# Mutations in a minibinder against RecX

The target was the regulatory protein RecX, or possibly one domain of it, from a marine sediment metagenome.

Target sequence: MTEFTVQWAAPKEASITRSDILNAYKRRMIDRAEASKLLEDMGEEYFHREFMLTAVDYKKGLEITEAKISGIRNLYKRRVYDINKTRDELLKLDLPAEEVDVLMEQWYFEIAAEVPKRWTTARTLGFIKDELITKERGIAELTALGYDPEHIGIYIKSIE

Starting binder sequence: SEEEFFERLKEFLDDIGFDEDEFDDLVDNASLELILVGARKLIDYLEDMVMSGELDLEKNPEAFRVVMRMIEALLERLLEFQSGRRRRQ

Computed backbone of the complex, before any changes:
């Protein structure tokens, strides 16, 4: 008896698909020999089995690299990382400095195209009241939200 | 661009006498972004062709050799980016 089929012993009405086998291999729940045998039992020929399993190896390598880079990108775009920290983290991935520069330039333009999230009216007024921001800064934020000067003046008086 | 890189990779599948030196130069000079996106598009394309039966690797051993050579070279290049080494050494 091979150990390859134990974790796949499902009710007879359920059948294991090619995709199920490839996903199990990608997640390293089964090794390459086990995956090849299961595919063979489904009728896949040798060259097709070798191709499919090698393609999974490539895709797994992509996922690891993409996950690391995506995490750094997200922290940079959310302003958790500044430019210097972002570069340092990319260099820790052992990427050539030239490739790091390309990524950094791309992300700089992506951020430049984004519209910053703004504080709500209520929070901006609360920040003024609590002296977390200046009145002048709060006026600028309320202006950016689209309020005219008369309305802003009244809002500020309301928190005095 | 990523689409241009993908189309160039696809051209090697159609070439008579697969030019390994030209292919290796293309891959070795590709940026990480091209490898991550453009090569993924090629791998997905090949999977679709094999799964649909449009490319029968068992009946075309030379196609099998070229496909496996291309995927293995792309994987090696990706691992070089992850390790900070260039394959051309």
């Amino acid at each position: 008896m091979t150990e390859f089929t134990v974790q796949w012993a499902a009710p007879k009405e359920a059948s294991i698909t090619r995709s199920d086998i490839l996903n199990a291999y990608k997640r390293r729940m089964i090794d390459r020999a086990e995956a090849s045998k299961l595919l063979e039992d489904m009728g896949e020929e040798y060259f097709h089995r070798e191709f499919m399993l090698t393609a999974v190896d490539y895709k797994k390598g992509l996922e690891i690299t993409e996950a690391k880079i995506s995490g750094i990108r997200n922290l940079y775009k959310r302003r958790v990382y500044d430019i210097n920290k972002t570069r340092d983290e990319l260099l820790k991935l052992d990427l050539p400095a030239e490739e790091v520069d390309v990524l950094m330039e791309q992300w700089y333009f992506e951020i430049a195209a984004e519209v910053p999230k703004r504080w709500t009216t209520a929070r901006t007024l609360g920040f003024i009241k609590d002296e977390l921001i200046t009145k002048e800064r709060g006026i600028a934020e309320l202006t950016a939200l689209g309020y005219d000067p008369e309305h802003i003046g009244i809002y500020i008086k309301s928190i005095e | 661009s990523e689409e241009e890189f993908f189309e160039r990779l696809k051209e090697f599948l159609d070439d008579i006498g697969f030019d390994e030196d030209e292919f290796d130069d293309l891959v070795d000079n590709a940026s990480l972004e091209l490898i991550l996106v453009g090569a993924r598009k090629l791998i997905d394309y090949l999977e679709d062709m094999v799964m649909s039966g449009e490319l029968d690797l068992e009946k075309n051993p030379e196609a099998f050799r070229v496909v496996m050579r291309m995927i293995e070279a792309l994987l090696e290049r990706l691992l070089e980016f992850q390790s900070g080494r260039r394959r051309r050494q």

All structures and binding outcomes here came from computation rather than measurement.

## F to E at position 64

The first design changed F to E at position 64 and was predicted to bind worse than the start. In helix 4 of the binder, F64 had rested against the target's F47 and E50. With glutamate, the binder could not be placed reliably. The mutation removed an aromatic ring and probably brought a negative charge close to target E50, either of which could have hurt.

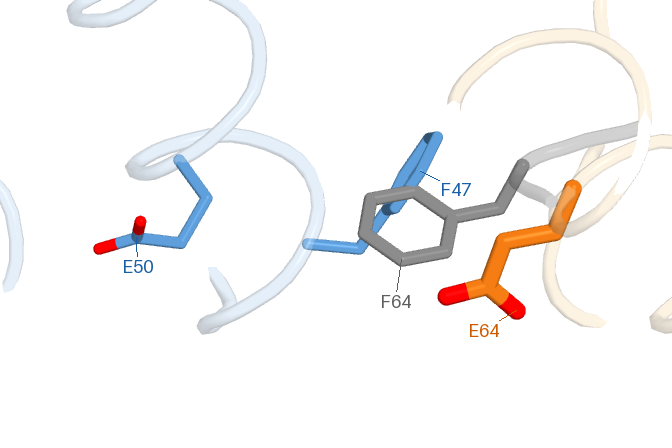
F to E at binder position 64, with the old side chain in gray, the new one in orange, and target F47 and E50 in blue. In every panel, a dashed line is a polar contact in that particular model; some don't hold up in repeat predictions, and the text doesn't count them.

## R to N at position 40

Mutating R to N at position 40 left predicted binding essentially unchanged, and the start remained the best design so far. Binder R40, in helix 3, had touched target L62 and formed a salt bridge with target E66. Asparagine kept only the contact with L62. Elsewhere, binder A39 lost its packing against target Y58, and binder L57 and E58 lost hydrogen bonds. The salt bridge apparently contributed little.

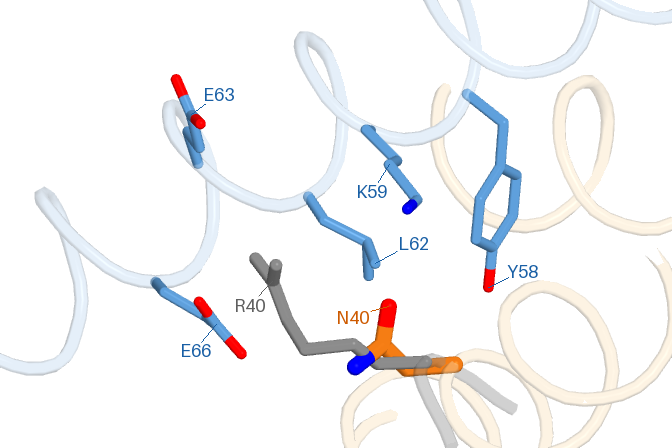
R to N at binder position 40, with target L62 and E66.

## M to D at position 51

Computed binding went up with M to D at position 51, and this mutation was carried forward. The methionine, in helix 3, had lain against target R18 and M52, whereas aspartate only grazed target R18 and H48. Binder L78 gained contact with target Y58, but binder D44 lost its salt bridge to target K59, and binder L57 let go of target H48. These contacts did not clearly explain the gain, although an acid plausibly suited the positive charge of R18.

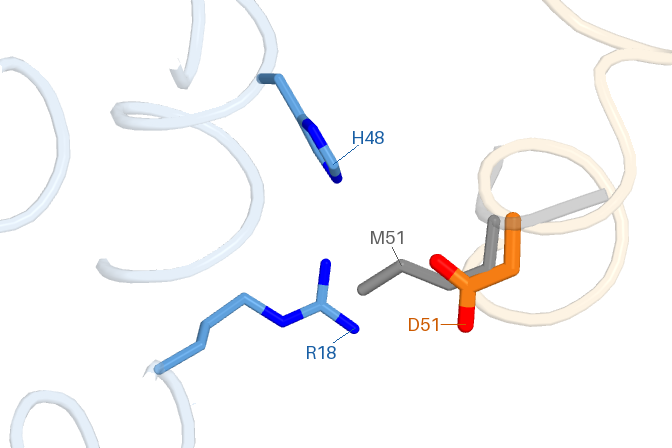
M to D at binder position 51 near target R18 and H48, with the old binder overlaid on the new pose.

## I to V at position 43

A design adding I to V at position 43 outperformed the best design so far in silico and took its place. Both side chains reached from helix 3 to target Y58, and binder R40 now gained a backbone hydrogen bond to that tyrosine. Valine, one carbon smaller but still hydrophobic, may have let the helix settle closer.

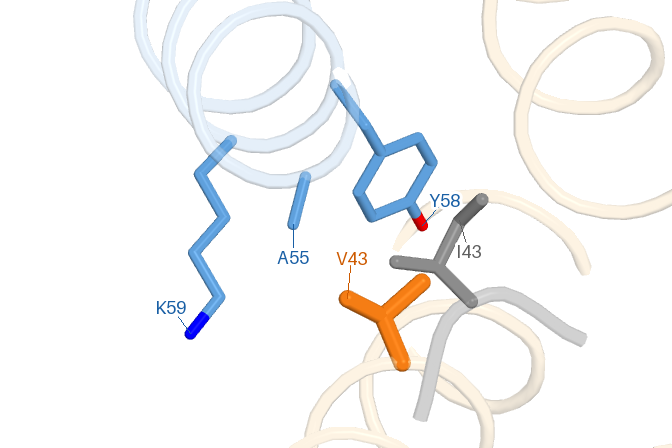
I to V at binder position 43, with target A55, Y58 and K59.

## G to E at position 84

With G to E at position 84, predicted binding was greatly reduced. The glycine sat in a loop after helix 4, just brushing target K92, L93 and D94. The mutant had no dependable pose, so the cause was uncertain. Glutamate may have been repelled by D94, or the loop may have needed glycine's backbone freedom.

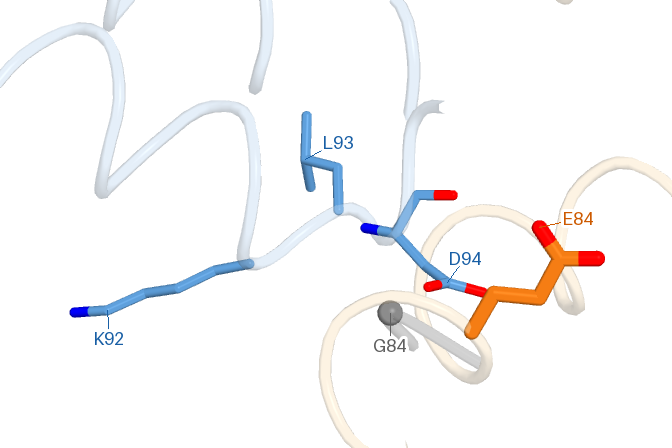
G to E at binder position 84, with target K92, L93 and D94.

## L to A at position 78

Changing L to A at position 78 sent computed binding sharply down. The leucine, in helix 4, had nestled against target Y58 and L62, and the alanine design gave no trustworthy complex. A lone methyl group was probably too small to cover this hydrophobic surface.

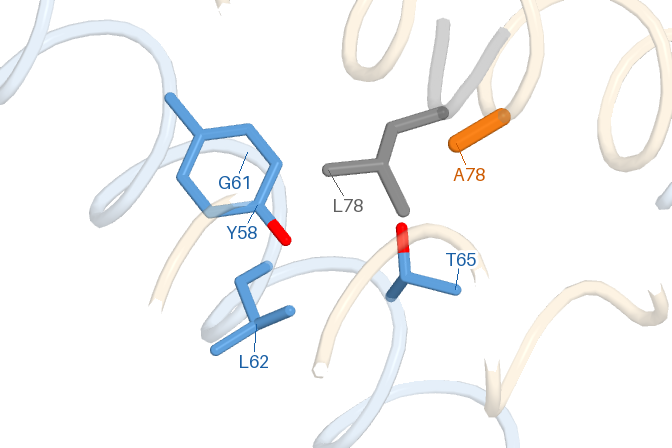
L to A at binder position 78, with target Y58, G61, L62 and T65.

## F to E at position 64, alongside D51 and V43

F to E at position 64 came up again, now in the binder carrying D51 and V43, and it underperformed that design in silico by a wide margin. The phenylalanine had still been leaning on target F47 and E50, and glutamate again left the binding pose unresolved. The two retained mutations evidently could not compensate for this change.

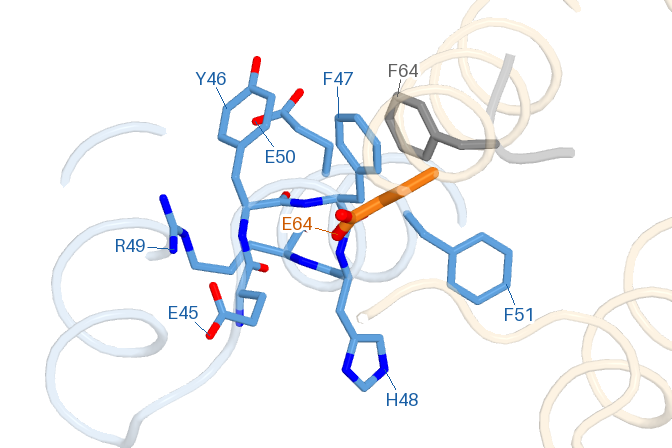
F to E at binder position 64, with target residues E45 through F51.

## A to G at position 39

The mutation A to G at position 39 was expected to enhance affinity, and it joined D51 and V43 in the best design so far. Alanine and glycine alike made only glancing contact with target Y58, while binder L78 gained packing against target T65. Glycine usually destabilizes a helix, but removing a methyl group from helix 3 here may have allowed a snugger fit.

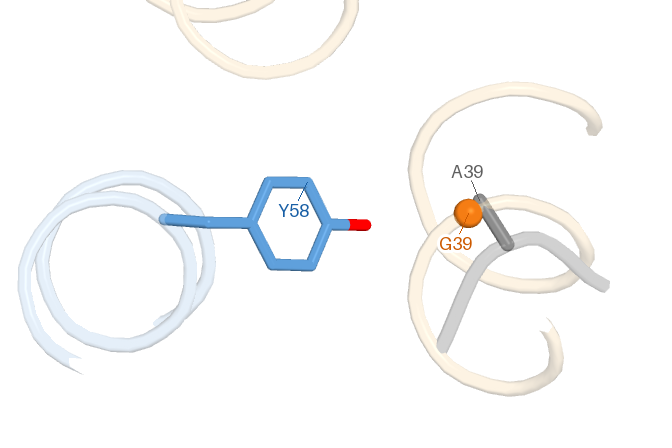
A to G at binder position 39, with target Y58.

## D to E at position 51

Predicted binding was about the same after D to E at position 51, so aspartate stayed. By this stage binder D51 formed a salt bridge with target R18, and glutamate made the same pairing. Charge seemed to matter more than length, perhaps because the flexible arginine could meet either acid.

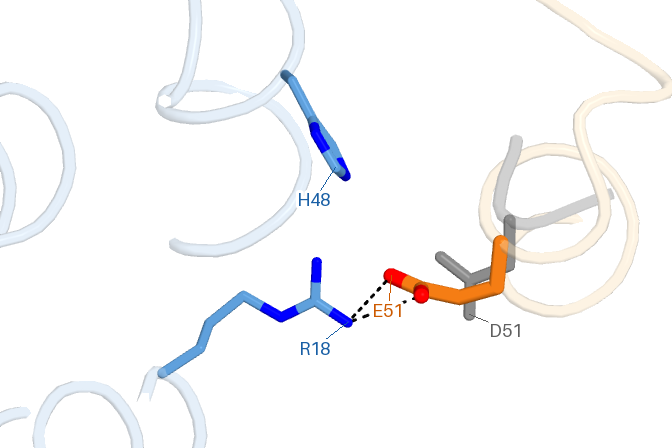
D to E at binder position 51, with target R18 and H48.

## E to K at position 47

The design with E to K at position 47 was predicted to bind far worse. From helix 3, the glutamate had both pressed against target F51 and formed a salt bridge with target K59. No reliable pose emerged with lysine. The charge reversal likely turned attraction to K59 into repulsion.

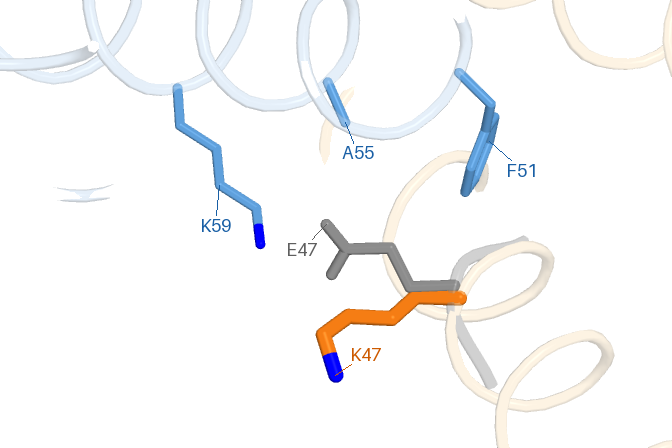
E to K at binder position 47, with target F51, A55 and K59.

## F to Y at position 64

Computed binding held steady with F to Y at position 64, which was not kept. Like phenylalanine, tyrosine lay against target F47 and E50. Binder R86 also gained a salt bridge and a hydrogen bond with target D94, to no evident benefit. Together with the glutamate designs, this suggested that the aromatic ring was the useful feature and that an added hydroxyl was tolerated.

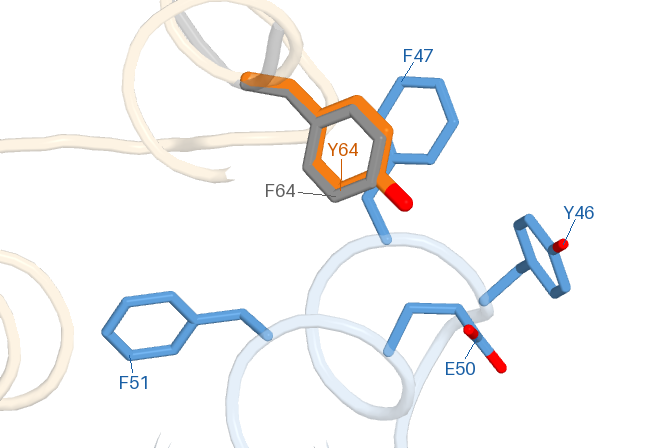
F to Y at binder position 64, with target Y46, F47, E50 and F51.

## L to V at position 78

L to V at position 78 made little difference to predicted binding, and leucine was retained. In the best design so far, it spanned target Y58, G61, L62 and T65. Valine reached only Y58 and G61, and binder L36 lost contact with target E66. Unlike alanine, valine apparently supplied enough hydrophobic bulk.

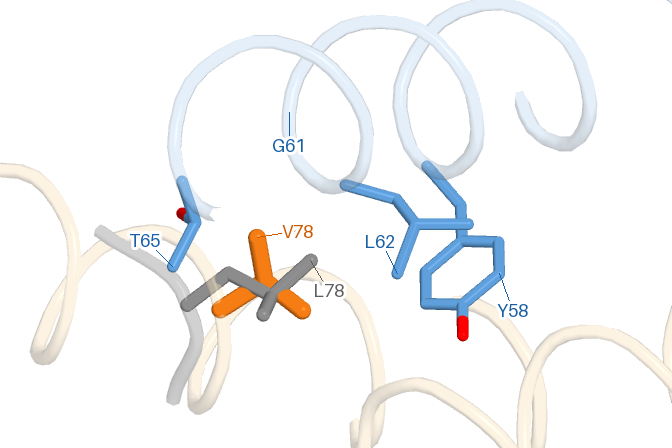
L to V at binder position 78, with target Y58, G61, L62 and T65.

## V to Y at position 43

Mutating V to Y at position 43 was expected to reduce affinity greatly. Tyrosine kept valine's contacts with target A55 and Y58 and extended to target K59. However, binder R40 lost its backbone hydrogen bond to Y58, and binder E47 lost both its packing against target F51 and its salt bridge to K59. The large ring probably wedged the surfaces apart, costing more than its new contact was worth.

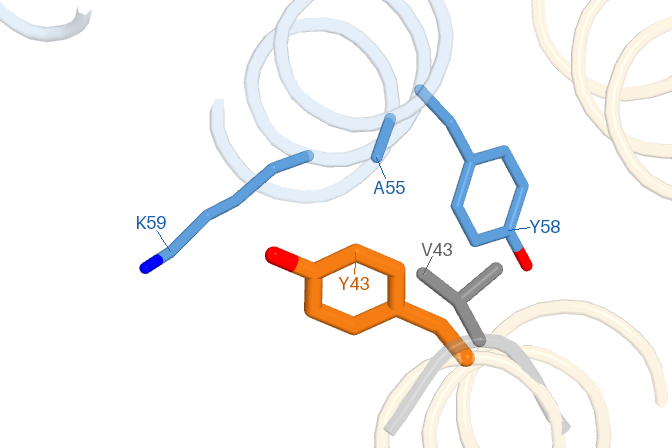
V to Y at binder position 43, with target A55, Y58 and K59.

## S to R at position 83

After S to R at position 83, computed binding hardly moved, and the mutation was dropped. The serine, at the end of helix 4, had only skimmed target K92, and arginine found no lasting partner. Binder L75 lost contact with target Y58. Position 83 seemed too peripheral to matter much.

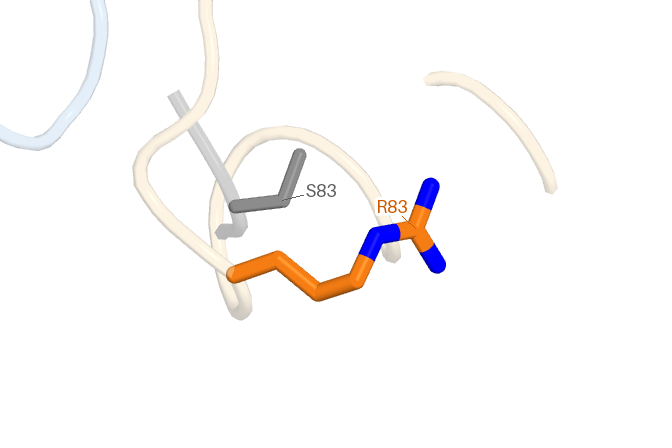
S to R at binder position 83, with no target residue near enough to draw.

## G to I at position 39

Predicted binding fell steeply with G to I at position 39. Glycine had lightly touched target Y58, and the isoleucine design could not be positioned with confidence. Since glycine had also outperformed alanine in silico, the likeliest explanation was a lack of room for a side chain.

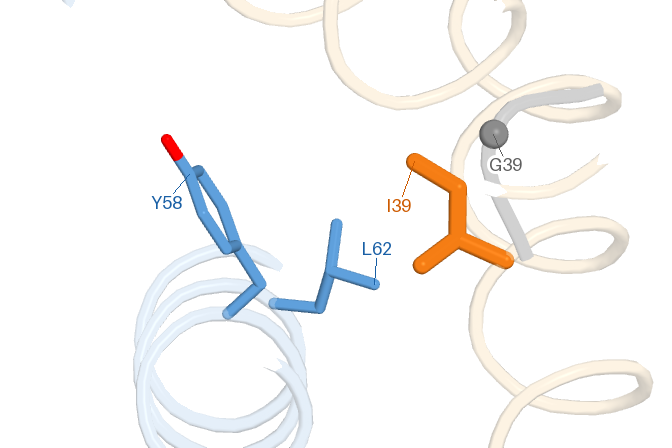
G to I at binder position 39, with target Y58 and L62.

## The final design

The best design overall combined M to D at position 51, I to V at position 43 and A to G at position 39. It was predicted to bind far better than the start, and its interface was modelled with confidence.

Final binder sequence: SEEEFFERLKEFLDDIGFDEDEFDDLVDNASLELILVGGRKLVDYLEDMVDSGELDLEKNPEAFRVVMRMIEALLERLLEFQSGRRRRQ

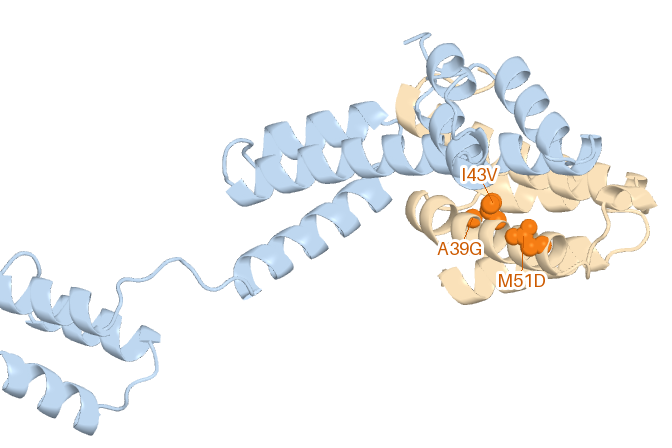
The whole final complex, with the target in pale blue, the binder in pale orange, and side chains that differ from the start as orange spheres.

## What RecX wanted from a binder

The predictions favored a hydrophobic face built mainly from binder helices 3 and 4. Binder L46, V50, V67, M68 and I71 surrounded target F51, while binder V43, L74, L75 and L78 gathered around target Y58. Binder L32, L36 and Q82 extended the interface over target T65. Most of these positions were never mutated, so their roles rested on modelled contacts alone.

Among the binder positions tested, the predictions favored an aromatic ring at 64, leucine or valine at 78, and compact residues facing target Y58: glycine at 39 and valine at 43. They also favored acids opposite the target's basic residues, with glutamate at 47 for K59 and either aspartate or glutamate at 51 for R18. The changes to avoid, by the same predictions, were bulk at 39 or 43, alanine at 78, lysine at 47, and glutamate at 64 or 84.